Nanobody variants against Multiubiquitin

This site on Multiubiquitin mixes arginines, lysines and histidines with a few acidic groups and exposed isoleucines, spread over strands and loops. A binder has to cover the nonpolar patches while giving a partner to each polar group it takes out of water.

Target sequence: MSDIGIAEQDRQVRHRYKIIVNTRERTVEDRTLSFAQVVALAFPGAQGGDVVFTVTYHRAVGPQRDGNLSEGGTVTVKNGTIFDVTRTRRS

Starting nanobody, 117 residues: QLQLVESGGGLVQAGGSLRLSCTASGSADWMGWFRQGPGKEREFVAVIDLSDGETYYVDSVKGRFTISRDNAKNTLYLQMNSLKSEDTAVYYCAAFFESADDGESYWGKGTRVTVSS

Here is the predicted structure of the unmutated complex.
């Protein structure tokens, strides 16, 4: 048996996912995306402070294929997963 | 290498309709339409999962555009109704593979749609 061969095959597998964030195609290498990662894809120069982000998703992997992504949560993606990110200032 | 050829673009008056076609040289896991208006970045329009037929549309076209596929002809369609001047763009067909090691996407050269008022 060649455990080394199996491990080398696993290391050579590259996972890239084509997703859509605020109508823009993006390539990510992580299958599971956090709230912060999705916000950074939508607004890459965004600074903290007095803003609130709302994230919705569609065509995700899992029992809930559509929903809201809250802070501290994650979404498992596939090719064609869609995120809509809205930025709102706190009053 | 997958080849995609769009057709059906043209000049149409606002409120009119067009149907775009995209013939693919092979199968894919996902197909969709993107568009690029004058001076704008390319934007998502619609996508269909070729395995189960699930669709999703950008809000600006919802209720007006319908994406569909003829599996026998390996052809993707976009039926565009109630066209507006802001729909003026080059429309691109795209295809995506879930099992590709590097997440490859394939794109056609586009078909131009001009909506006059």

The structures and binding effects here are all model predictions, and experiments might show otherwise. Numbering is sequential along each chain, with no antibody scheme. Each round modifies the working design, the best so far, and is compared with it.

Round 1 is Y56A, just past the binder's CDR2 loop. Tyr56 rests against target His58 and Ile82 and hydrogen-bonds to target Asp84. The mutation is predicted to compromise affinity, and is dropped. The variant cannot be placed reliably on the target; alanine may simply be too small to cover this patch.

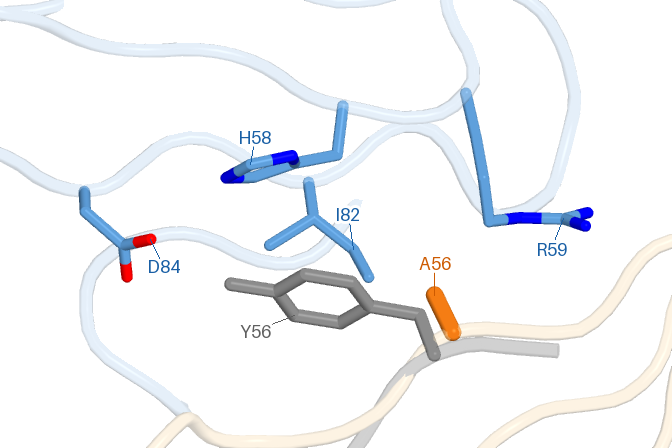
Y56A near target His58, Arg59, Ile82 and Asp84, with the old side chain gray, the new one orange and target residues blue. In every panel, a dashed line is a polar contact in that particular model; the text counts only contacts that most of the models share.

Round 2 is E98D, in the CDR3 loop, where Glu98 only grazes target Lys78 and Asn79. Once it is introduced, the modelled interaction strengthens greatly, and E98D joins the working design. Asp98 forms salt bridges with target Arg59 and Lys78. Being one methylene shorter, it probably holds its charge between them with less flexibility to give up.

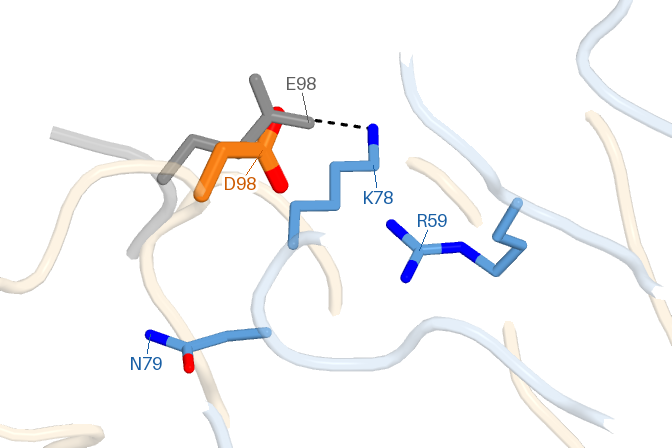
E98D beside target Arg59, Lys78 and Asn79, with the old binder laid onto the new pose.

Round 3 pairs D102I with E104D in CDR3. Asp102 brushes target Val13 and Arg16, and Glu104 brushes target Asn79. For this variant we'd expect weaker binding, so neither stays. Ile102 meets target Arg16 and Thr27, Asp104 has no lasting partner, and binder Asp98 loses both salt bridges. That loss may be the cost, though either swap could cause it.

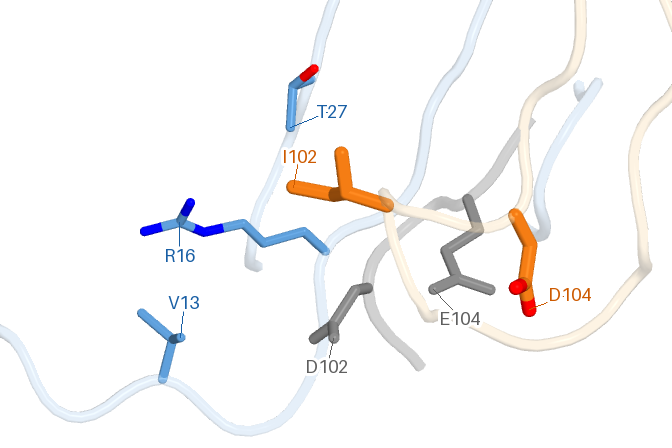
D102I and E104D, with target Val13, Arg16 and Thr27.

Round 4 is F96L, early in CDR3, where Phe96 lightly contacts target Lys18. The mutation lowers predicted affinity and is set aside. Leu96 sits against target Lys18 and Asn79, but binder Asp98 loses its bridge to target Arg59. The ring may help support the loop's shape.

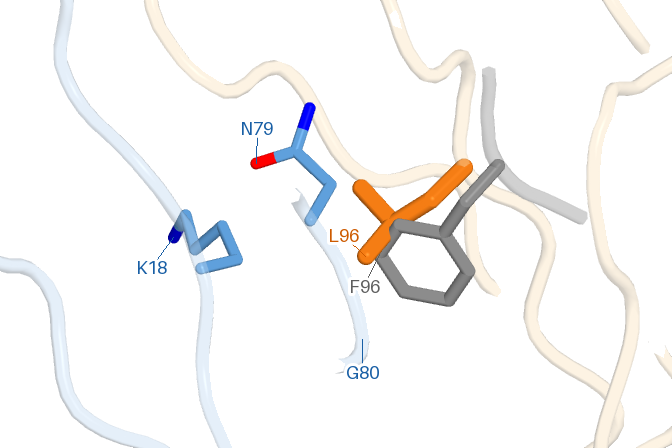
F96L near target Lys18, Asn79 and Gly80.

Round 5 is D98L, replacing the aspartate paired with target Arg59 and Lys78. With leucine in place, the computed interaction weakens sharply, so Asp98 stays. Leu98 finds no stable contact, and binder Phe97 and Gly103 lose backbone hydrogen bonds to the target. A nonpolar side chain seems ill suited to these two positive charges.

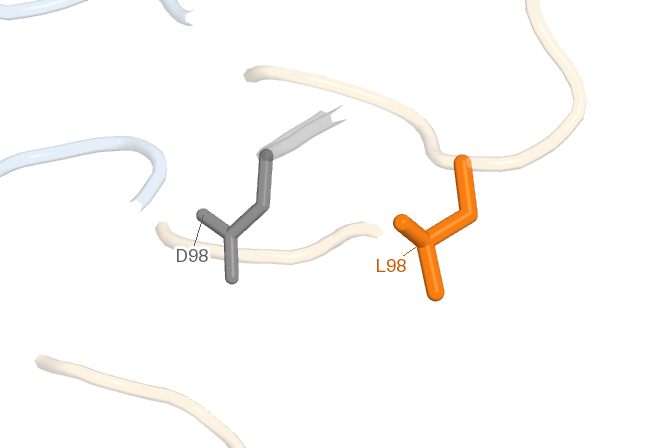
D98L, with the old binder laid onto the new pose and no target residue near enough to draw.

Round 6 is S105T, late in CDR3, where Ser105 hydrogen-bonds to target Lys18. We'd expect binding on par with the working design's, which stays unchanged. Thr105 bonds to target Glu25 instead, while binder Phe34, Arg42 and Trp107 let go of that residue. The gain and losses may cancel.

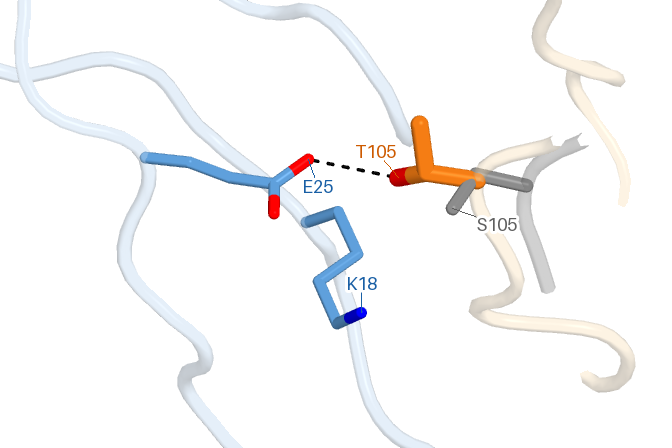
S105T with target Lys18 and Glu25.

Round 7 is W30L, in CDR1. Trp30 lies against target Arg59, Asn79 and Gly80 and hydrogen-bonds to that asparagine's backbone. The mutation boosts predicted affinity and is carried forward. Leu30 still touches target Arg59 and Gly80, and binder Asp101 gains target His15 and Tyr17, although some framework contacts go. A smaller side chain may let the loops settle more favorably.

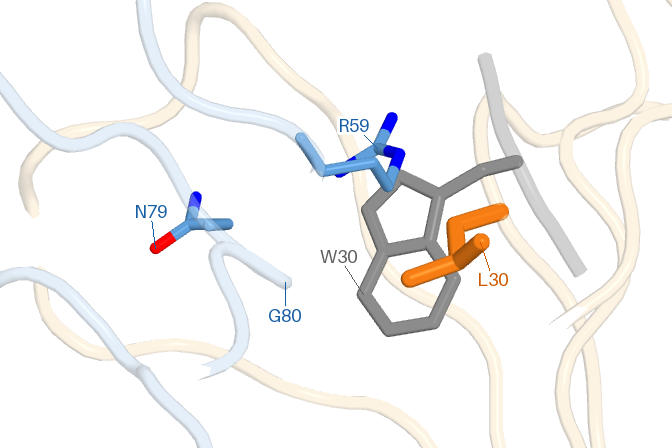
W30L beside target Arg59, Asn79 and Gly80.

Round 8 combines L30W with E54S in CDR2. Leu30 touches target Arg59 and Gly80, while Glu54 has no regular partner. Once both are introduced, the modelled interaction weakens, and neither is kept. Trp30 resumes its former contacts, Ser54 stays free, and binder Asp101 loses target His15 and Tyr17. This resembles round 7 in reverse, so tryptophan could be explanation enough.

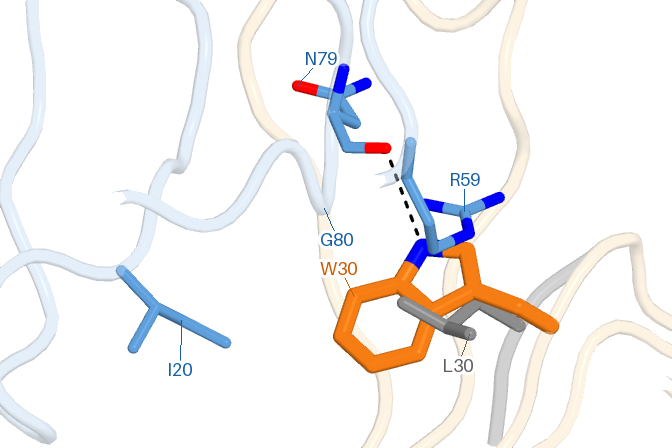
L30W with target Ile20, Arg59, Asn79 and Gly80.

Round 9 combines L30W, again beside target Arg59, with D101I in CDR3. Asp101 hydrogen-bonds to target His15, leans on target Tyr17 and pairs backbones with target Arg16. We'd expect much weaker binding, and the pair is dropped. Trp30 now meets target Arg59 and Lys78; Ile101 keeps the backbone bond but shifts to target Arg14. The steeper fall than in round 8 suggests that Asp101's side chain matters, though it is not changed alone.

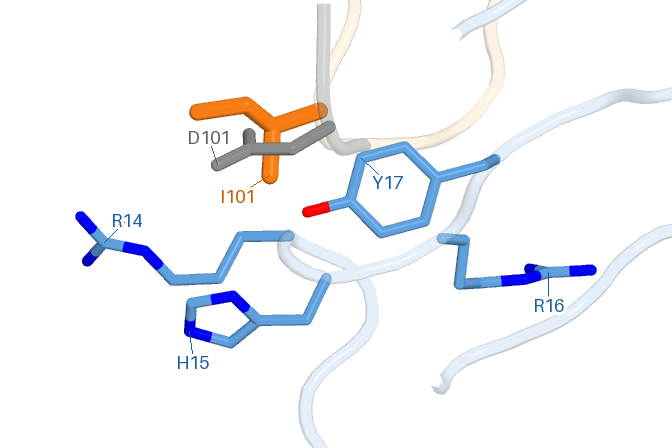
D101I among target Arg14, His15, Arg16 and Tyr17.

Round 10 makes D29Y in CDR1 and F97Q in CDR3. Asp29 skims target Arg59, and Phe97's backbone bonds to target Asn79. The mutations are predicted to compromise affinity and are not retained. Tyr29 bonds to the backbone of target Asn79, but Gln97 disengages and binder Asp98 loses its bridge to target Arg59. Together the swaps probably unsettle CDR3.

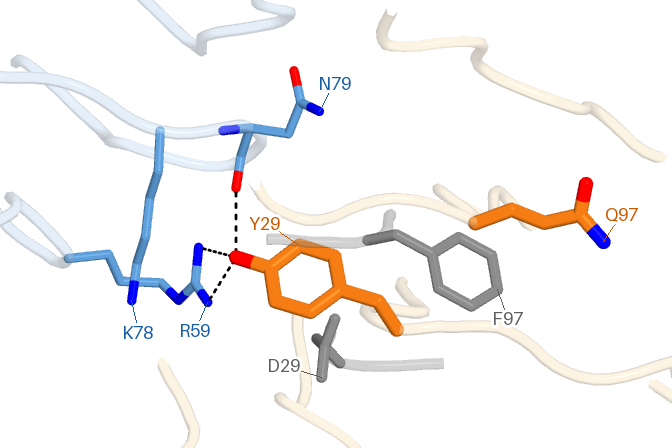
D29Y and F97Q near target Arg59, Lys78 and Asn79.

Round 11 is L30E, at the leucine lying against target Arg59 and Gly80. Once it is introduced, the computed interaction weakens greatly, so Leu30 stays. Glu30 forms salt bridges with target Arg59 and Lys78, while binder Asp98 loses its own to that arginine. The long acid may compete for partners already served.

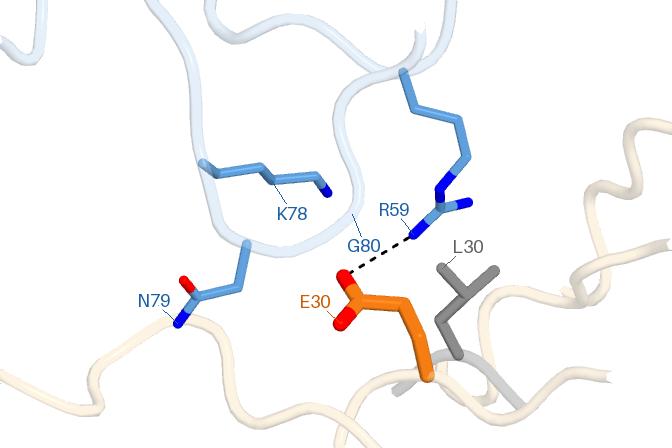
L30E with target Arg59, Lys78, Asn79 and Gly80.

Round 12 pairs Y56F with G103Q. Tyr56 covers target His58, Arg59 and Ile82, and Gly103 in CDR3 bonds through its backbone to target Arg16 and Lys18. For this variant we'd expect far weaker binding, and it is set aside. Phe56 keeps the ring's contacts, whereas Gln103 comes away and binder Asp101 loses target His15 and Tyr17. The loop may need glycine's small size or flexibility, but the two effects are not separated.

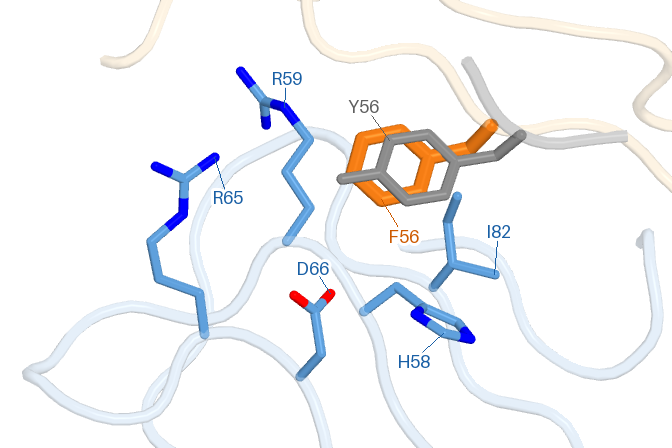
Y56F with target His58, Arg59, Arg65, Asp66 and Ile82.

Round 13 makes D98E and D101I. Asp98 bridges target Arg59 and Lys78, and Asp101 engages target His15, Arg16 and Tyr17. The mutations reduce predicted affinity, so both aspartates stay. Glu98 keeps both bridges here, while Ile101 touches target Val13 and His15 with no side-chain hydrogen bond. That missing bond, glutamate's extra flexibility, or both could be responsible.

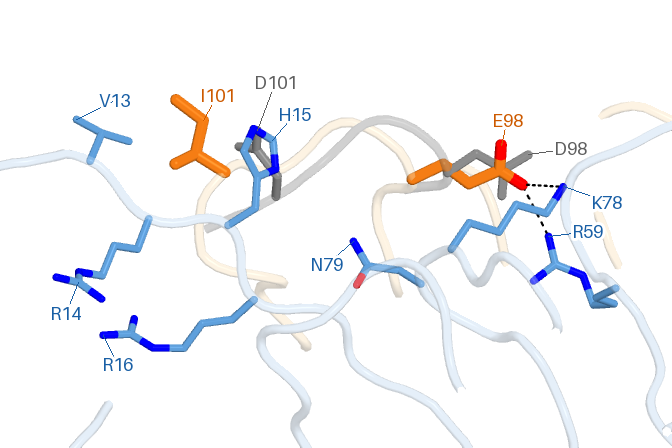
D101I and D98E, with target residues including His15, Arg16, Arg59 and Lys78.

Round 14 combines D102P and S105T. Asp102's backbone bonds to target Arg16, and Ser105 now bonds to target Glu25. With both introduced, the modelled interaction strengthens, and they enter the working design. Pro102 nestles against target Arg16, Thr105 keeps serine's bond, and binder Asp98 gains backbone bonds to target Asn79. Proline may stiffen the loop in a useful shape, though this round cannot divide the credit.

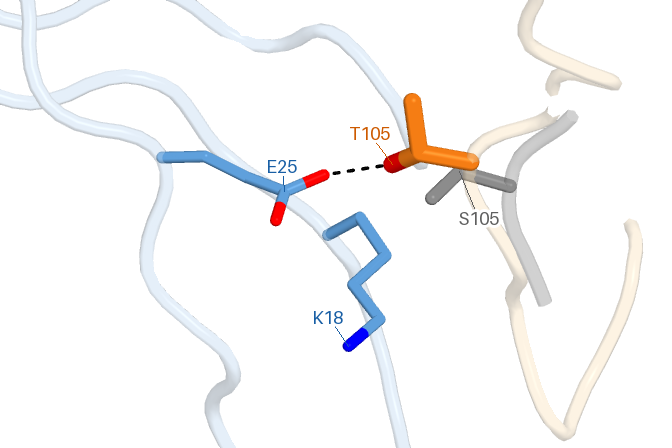
S105T beside target Lys18 and Glu25.

Round 15 is P102A, at the ring resting on target Arg16. We'd expect weaker binding than the working design's, so Pro102 stays. Ala102 hardly reaches that arginine, and binder Asp98 and Ala100 lose their backbone bonds to target Asn79. This isolates a contribution from proline, probably through its restraint of the backbone.

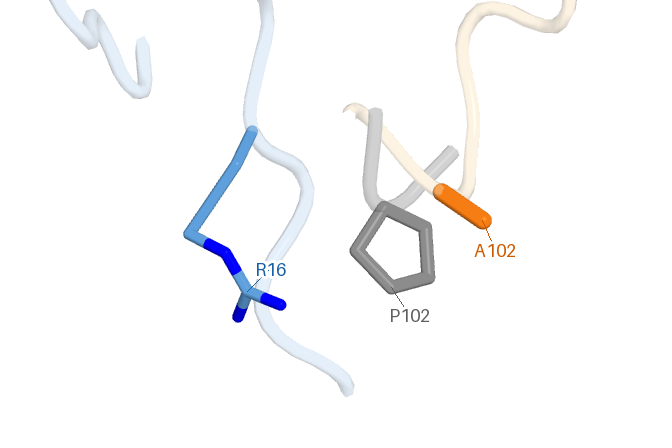
P102A next to target Arg16.

Round 16 is L30D, at the binder's contact with target Arg59 and Gly80. The mutation is predicted to spare affinity, and Leu30 remains. Asp30 bridges to target Arg59 as binder Asp49 loses its bridge there, perhaps an even trade. Unlike the longer glutamate, tried in an earlier background, it leaves binder Asp98's bridges intact.

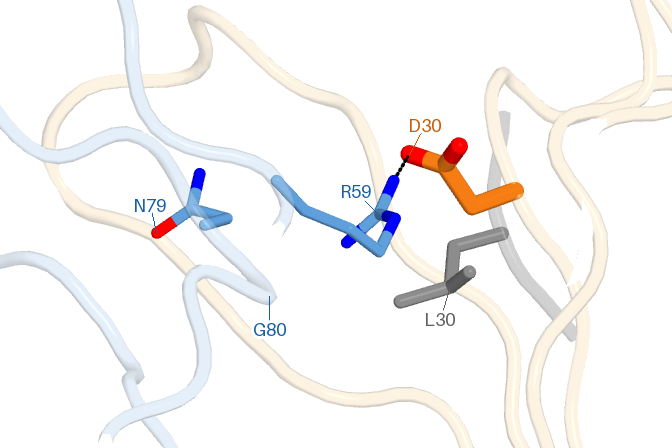
L30D near target Arg59, Asn79 and Gly80.

Round 17 is Y56Q, replacing the ring that covers target His58, Arg59 and Ile82. Once it is introduced, the computed interaction persists about unaltered, and Tyr56 is kept. Gln56 touches target His58 and Ile82 and hydrogen-bonds to the histidine. Set beside alanine's result, this suggests that reach matters more here than aromaticity.

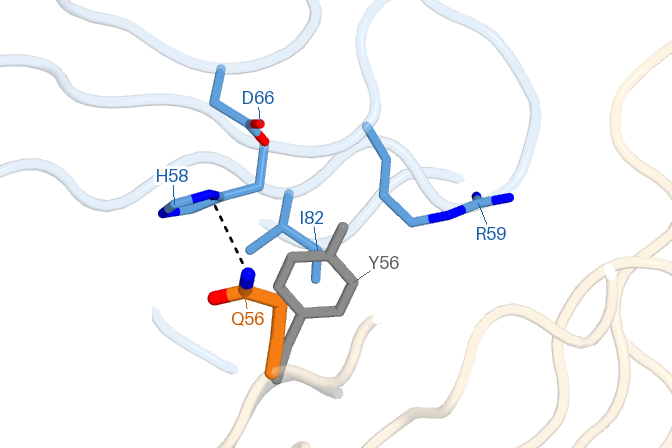
Y56Q with target His58, Arg59, Asp66 and Ile82.

Round 18 tries D98L in the current background, where Asp98 bridges target Arg59 and Lys78 and bonds through its backbone to target Asn79. We'd expect far weaker binding, and the swap is dropped. Leu98 only skims that asparagine, and binder Ala100 loses its bond to it. Even with proline present, the loop appears to depend on this charge.

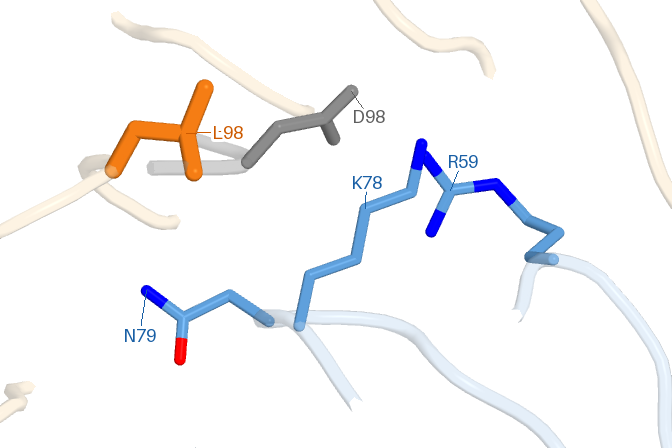
D98L beside target Arg59, Lys78 and Asn79.

Round 19 pairs D98N with E104W. Asp98 holds target Arg59, Lys78 and Asn79, while Glu104 grazes target Lys18. The mutations severely compromise predicted affinity, and neither is kept. Trp104 remains peripheral, and Asn98 retains only a faint contact with target Asn79. Asparagine is close to aspartate in shape, so lost charge is a likely cause, though tryptophan may contribute.

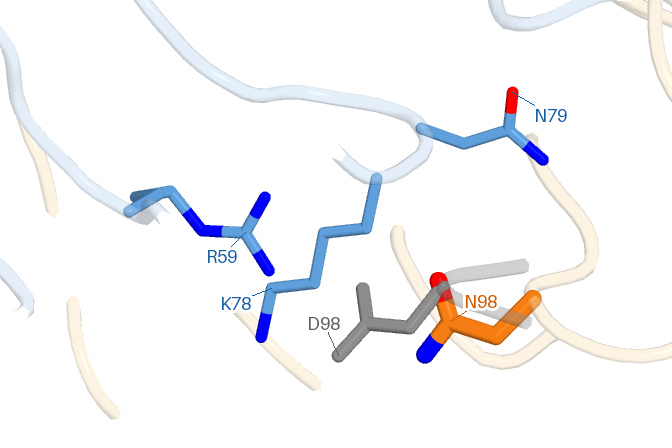
D98N with target Arg59, Lys78 and Asn79.

The best design overall comes from round 14 and carries W30L, E98D, D102P and S105T. It is predicted to bind far better than the start, with a confidently modelled interface.

Its sequence: QLQLVESGGGLVQAGGSLRLSCTASGSADLMGWFRQGPGKEREFVAVIDLSDGETYYVDSVKGRFTISRDNAKNTLYLQMNSLKSEDTAVYYCAAFFDSADPGETYWGKGTRVTVSS

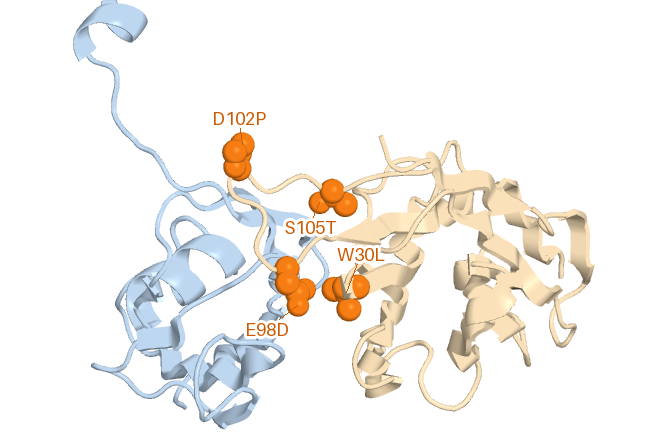
The whole final complex, with the target pale blue, the binder pale orange and side chains that differ from the start as orange spheres.

Above all, the predictions favor aspartate at binder position 98, pairing with target Arg59 and Lys78 while the surrounding backbone bonds to target Asn79. They favor phenylalanine at binder position 96 and proline at 102, against target Arg16. Paired swaps suggest keeping binder Asp101 and Gly103 along the target's His15 to Tyr17 stretch. Binder position 30 suits a compact leucine or aspartate, 56 a tyrosine or glutamine that reaches target His58 and Ile82, and 105 either serine or threonine. In the binder's framework, the untested Phe34, Phe44 and Val58 cover target Ile20 and Thr23, and binder Glu41 pairs with target Arg24.

The binder changes to avoid, by these predictions, are an uncharged residue at 98, tryptophan or glutamate at 30, alanine at 56 or 102, and new contacts that come at the expense of Asp98's salt bridges.